Shaping a nanobody against an ArnR1-like winged helix-turn-helix protein

The site on this ArnR1-like winged helix-turn-helix domain-containing protein, from a Candidatus Bathyarchaeota archaeon, posed a problem of polar chemistry. Its helices offered mostly glutamate, aspartate, lysine and glutamine, with little hydrophobic surface among them. Covering such groups strips them of water, so a binder has to supply replacement partners while finding enough surface to pack against.

Target sequence: MVPKKMKRRSKLEIYLDILEAVSKTGKLTHIGNMANLSWKDAVKHLEFLKNKGFVETVKTGNGREEYKLTQKGYEALETLQKITDALAPKLTY

Starting nanobody (VHH): QVQLQESGGGLVQAGGSLRLSCAVSGITVSEAFMYWYRQAPGKQRELVAIIGPGGNTYYADSAKGRFTISRDNTKNTVYLQMDNLKPEDTAVYYCNAYKDKRSYWGQGTQVTVSS

Residues are numbered sequentially along each chain, without an antibody numbering scheme. Every structure was computed, and every verdict on binding came from a prediction about the interface rather than a measurement. Each step made substitutions in the incumbent, the best nanobody up to that point, and was compared with it.

1. N56->Y, in CDR2, was predicted to impair binding. The asparagine had only grazed target S23 and Y74, and the tyrosine did no more. The larger ring found nothing new to pack against, although the contacts did not show why it was a liability. The starting design remained the incumbent.

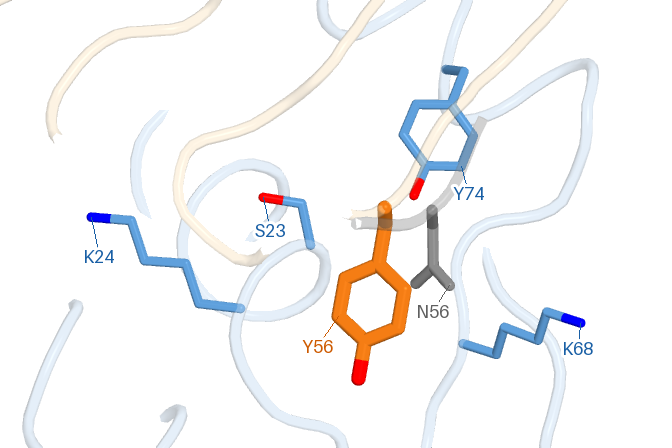
N56->Y near target S23, K24, K68 and Y74, with the old side chain gray, the new one orange and target residues blue. Throughout, dashed lines are the polar contacts of just the one model drawn; the text counts only contacts that most of the models share.

2. G54->N, also in CDR2, improved predicted binding and was carried forward. Glycine had hardly reached target S23. Asparagine packed against target S23 and K24 and hydrogen-bonded to the S23 backbone, while the two main chains formed a hydrogen bond of their own. A short polar side chain suits exposed backbone, and this one probably helped anchor the loop.

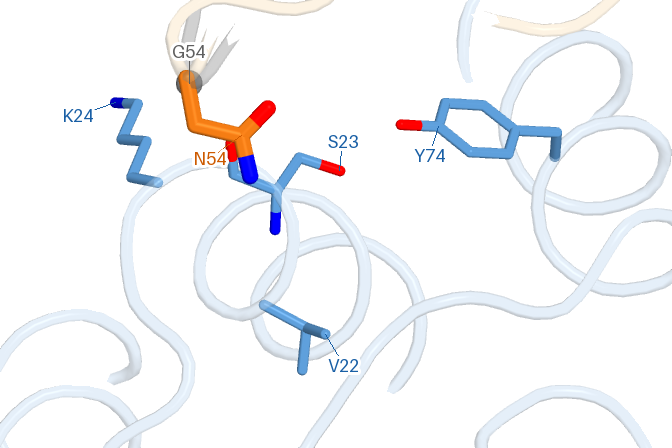
G54->N with target V22, S23, K24 and Y74.

3. Y98->R, in CDR3, left predicted binding essentially unchanged. Tyrosine had hydrogen-bonded to target E20 and packed against Q81. Arginine kept that packing, leaned on target D85 and formed salt bridges with E20 and D85. However, binder F33 lost its packing on Q81, and binder S103 its backbone hydrogen bond to D85. Gains and losses may have cancelled, and tyrosine stayed.

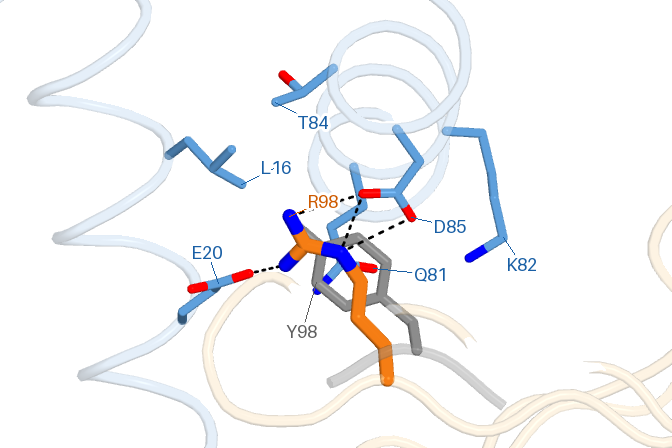
Y98->R with target L16, E20, Q81, K82, T84 and D85.

4. The CDR2 pair G52->A and N56->G was predicted to improve binding, giving a new incumbent. Position 52 had made no lasting contact, but the alanine methyl packed against the ring of target Y74. Glycine at 56 merely brushed Y74, as asparagine had. Either the new nonpolar contact or a freer loop backbone could have helped, and the step did not separate them.

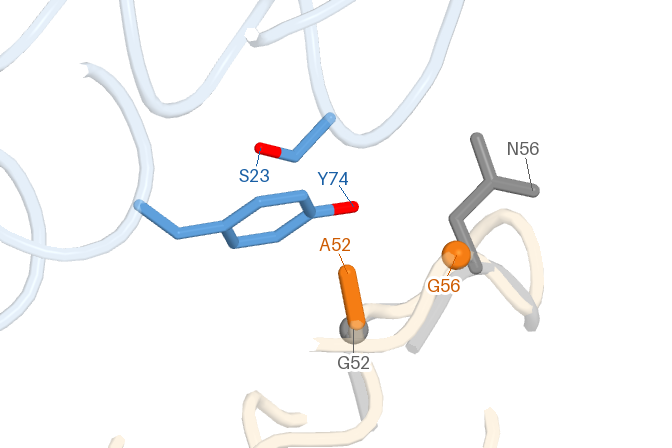
N56->G and G52->A with target S23 and Y74.

5. With G56->L, predicted binding was severely impaired, so glycine was retained. Leucine had the same marginal contact with target Y74, while binder F33 lost its packing on target Q81. So large a penalty was hard to explain from contacts. Glycine can adopt backbone angles that strain leucine, so the cost may have lain in the shape of CDR2.

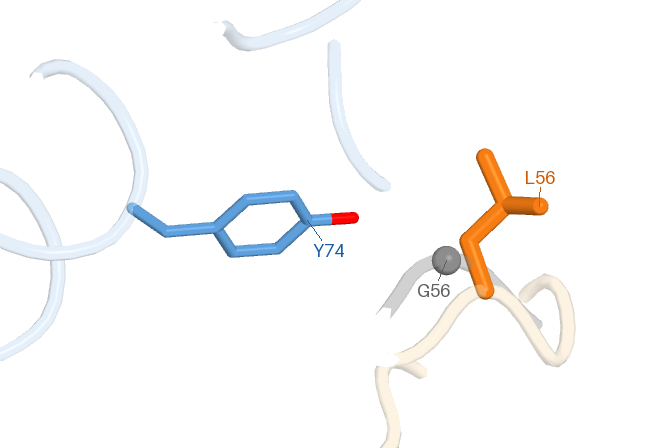
G56->L beside target Y74.

6. N96->L and Y98->I, together in CDR3, were predicted to impair binding greatly and were discarded. Binder N96 had hydrogen-bonded to target K82, and Y98 to target E20 while packing on Q81. The variant could not be placed reliably, so its contacts were unknown. Aliphatic side chains cannot make those hydrogen bonds, a plausible cause, though neither substitution could be blamed individually.

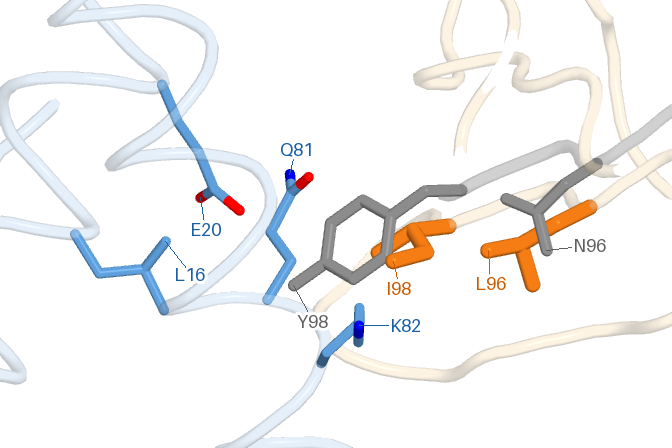
Y98->I and N96->L with target L16, E20, Q81 and K82.

7. G56->Y impaired predicted binding, and the incumbent stood. Where glycine had skimmed target Y74, tyrosine packed against target K68. An added contact was evidently not enough. Together with steps 1 and 5, this suggested that the loop accommodated bulk poorly at 56.

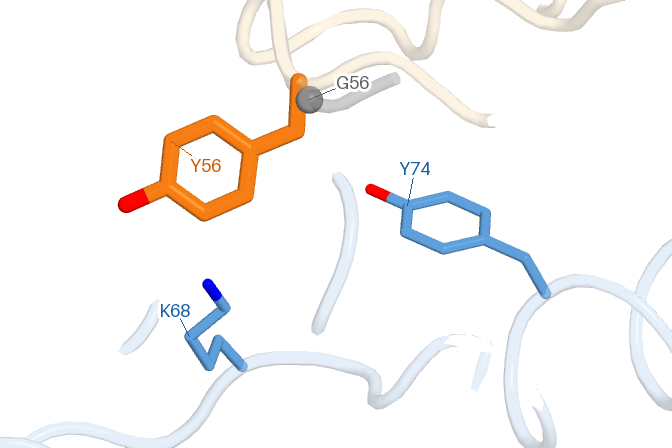
G56->Y with target K68 and Y74.

8. Combining G56->P with Y58->G in CDR2 was predicted to impair binding sharply, and neither was kept. Binder G56 had made little contact, but Y58 had lain across target Q71, Y74 and E75, hydrogen-bonding to E75. No trustworthy arrangement of the complex emerged. Removing that ring or stiffening the loop with proline could each have been responsible.

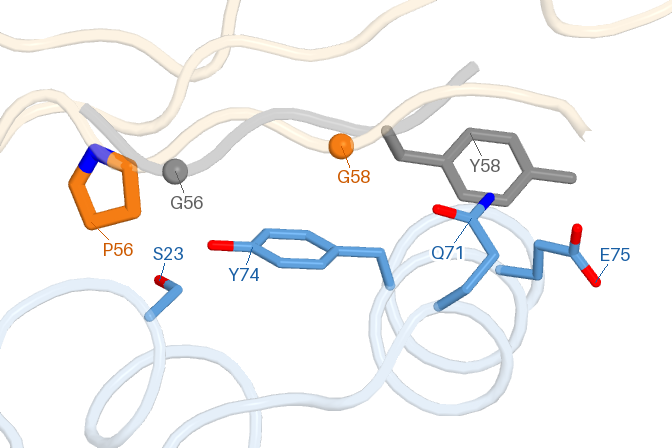
Y58->G and G56->P with target S23, Q71, Y74 and E75.

9. F33->T in CDR1, with S103->G in CDR3, was predicted to improve binding, and both entered the incumbent. Phenylalanine had packed against target E20, S23, L77 and Q81, whereas threonine hydrogen-bonded to Q81. Glycine gave up serine's packing on target D85 but kept the backbone hydrogen bond. Binder A52 and P53 gained packing on target S23, and binder Y35 on target K82, although binder Y37 lost a hydrogen bond to K82. Smaller side chains may have let the surfaces settle closer, with the credit belonging to the pair.

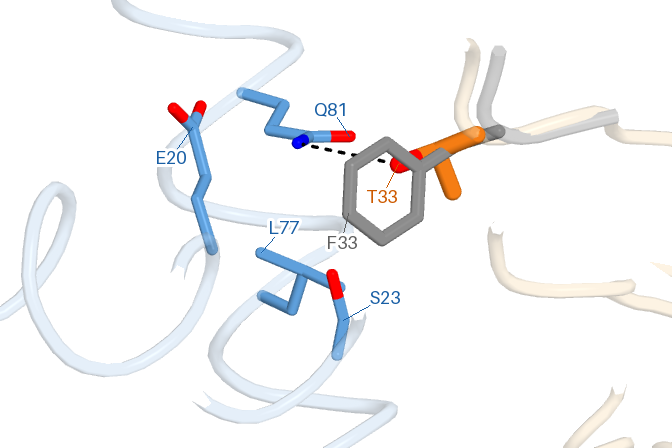
F33->T with target E20, S23, L77 and Q81.

10. Y98->H made no appreciable difference to predicted binding and was not adopted. Histidine still packed on target Q81 but lacked tyrosine's hydrogen bond to target E20, and binder R102 lost its bond to the backbone of target P89. The E20 bond thus looked dispensable. Packing on Q81 was what tyrosine, arginine and histidine shared.

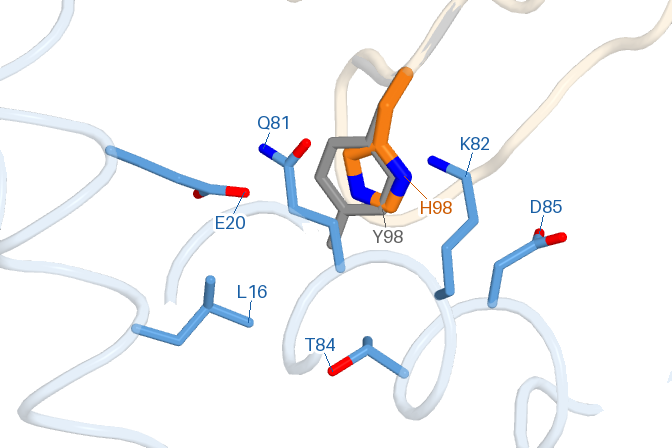
Y98->H with target L16, E20, Q81, K82, T84 and D85.

11. Y58->H with G103->I was predicted to impair binding, leaving the incumbent in place. Histidine kept the packing on target Q71, Y74 and E75 but hydrogen-bonded to Q71 instead of E75. Isoleucine preserved the backbone bond to target D85 and packed against K82 and D85. Binder I50 and Y98 gained packing on target E78 and E20, respectively. Against that, binder T33 lost its bond to target Q81, and binder Y35 and Y37 their respective packing on K82 and E78. The central losses may have outweighed the gains, whichever substitution caused them.

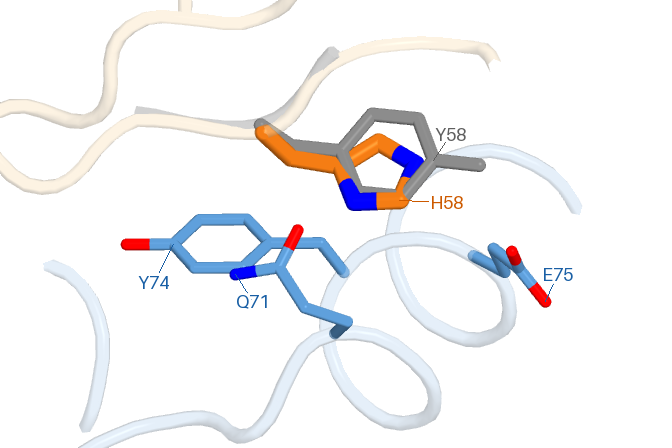
Y58->H with target Q71, Y74 and E75.

12. Predicted binding held roughly level after N54->S, and asparagine stayed. Serine retained the hydrogen bonds to the backbone of target S23 and the packing on K24. It gave up asparagine's packing on S23 and a bond to the backbone of target V22. Engaging the S23 backbone therefore seemed to be the important part, and either small polar residue could do it.

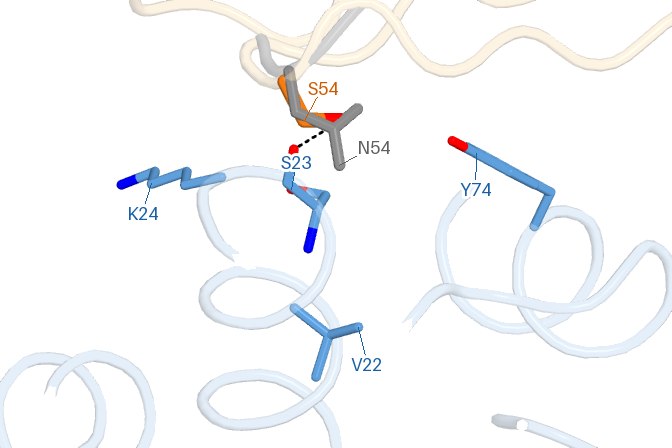
N54->S with target V22, S23, K24 and Y74.

13. Y35->F in CDR1, alongside G56->S, heavily impaired predicted binding and was dropped. Without the hydroxyl, position 35 kept its packing on target E78 but lost the Q81 hydrogen bond and K82 packing. Serine only grazed target K68, in place of glycine's light touch on Y74. The nanobody shifted, costing binder T33 its bond to Q81, Y37 its packing on K82 and N54 a bond to the target S23 backbone. Binder Y58 gained a bond to the target L69 backbone, but binder D100 came near the like-charged target E20. Either the missing hydroxyl or the altered loop could have started the shift.

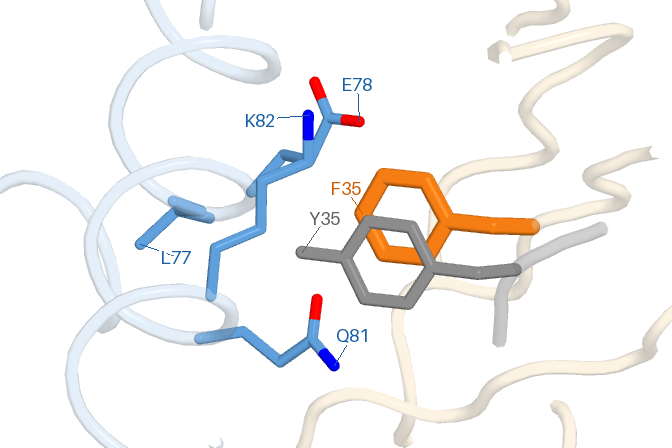
Y35->F with target L77, E78, Q81 and K82.

14. Y35->D and I50->Q were together predicted to impair binding drastically, and the incumbent was unchanged. Binder Y35 had engaged target E78, Q81 and K82, while I50, in CDR2, had packed on target Y74. The variant's position was too uncertain to assign contacts. Aspartate would have put negative charge near E78, and glutamine would have replaced a nonpolar partner of Y74; either was plausibly harmful.

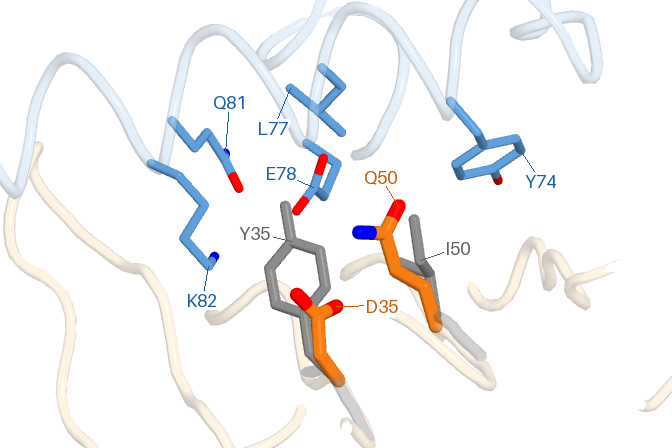
Y35->D and I50->Q, laid onto the earlier design's pose, with target Y74, L77, E78, Q81 and K82.

15. T33->Y with N54->G brought a large impairment in predicted binding and was set aside. Tyrosine exchanged threonine's hydrogen bond to target Q81 for one to S23, and packed on target E20, L77 and Q81. Glycine lost all of asparagine's hold on target V22, S23 and K24. Binder Y37 regained its bond to target K82, but the packing that Y35, A52 and P53 had acquired in step 9 disappeared. This fitted the idea that a ring at 33 held the surfaces apart, although losing N54 probably contributed too.

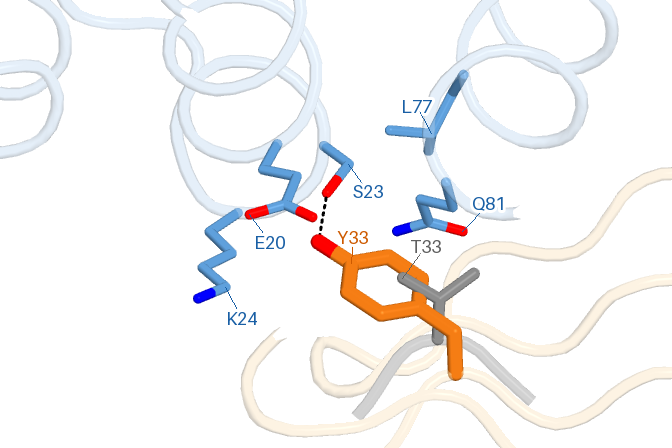
T33->Y with target E20, S23, K24, L77 and Q81.

16. P53->V and Y58->Q, both in CDR2, were predicted to impair binding substantially and were not kept. Valine packed on target K24 but lost proline's contact with S23. Glutamine packed on target Q71 and Y74 but lost tyrosine's hold on E75. Binder A52 also left target S23, and binder N54 lost its bond to the target V22 backbone. The loop seemed to have loosened on both sides, with neither substitution isolated as the cause.

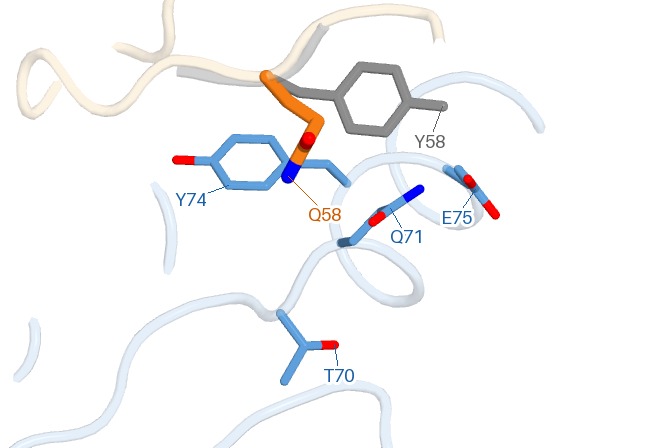
Y58->Q with target T70, Q71, Y74 and E75.

The best design was the incumbent from step 9, carrying F33->T, G52->A, G54->N, N56->G and S103->G. It was predicted to bind far better than the starting nanobody, and its interface was modelled with confidence.

Final nanobody: QVQLQESGGGLVQAGGSLRLSCAVSGITVSEATMYWYRQAPGKQRELVAIIAPNGGTYYADSAKGRFTISRDNTKNTVYLQMDNLKPEDTAVYYCNAYKDKRGYWGQGTQVTVSS

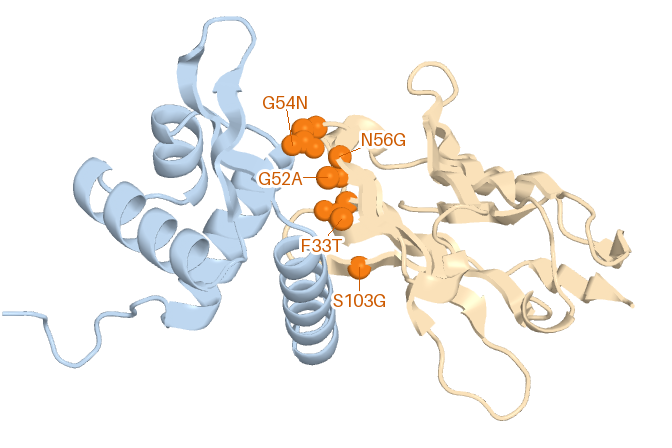
The final complex, with the target pale blue, the binder pale orange and side chains that differ from the start as orange spheres.

The predictions favored a closely seated CDR2. They preferred a small polar residue, asparagine or serine, at binder position 54 against the backbone of target S23, and glycine over bulky residues at 56. Binder I50 and A52 supplied nonpolar packing on target Y74, P53 rested on target S23 and K24, and Y58 spanned target Q71, Y74 and E75. At the center, the favored design met target E78, Q81 and K82 with side chains able to hydrogen-bond: binder T33, Y35, Y37 and N96. Position 98 accepted tyrosine, arginine or histidine against Q81, while G103 bound target D85 through its backbone. Binder K101 paired with target D17 and E20, and R102 lay against target A88, P89 and L91, though neither was varied.

The clearest thing to avoid was bulk at 56. Because the evidence came from paired substitutions, the predictions argued more tentatively against a ring at 33, replacing the tyrosines at 35 and 58, and aliphatic residues at 96 and 98. Overall, they favored a snug fit with well-placed polar partners over simply adding size or charge.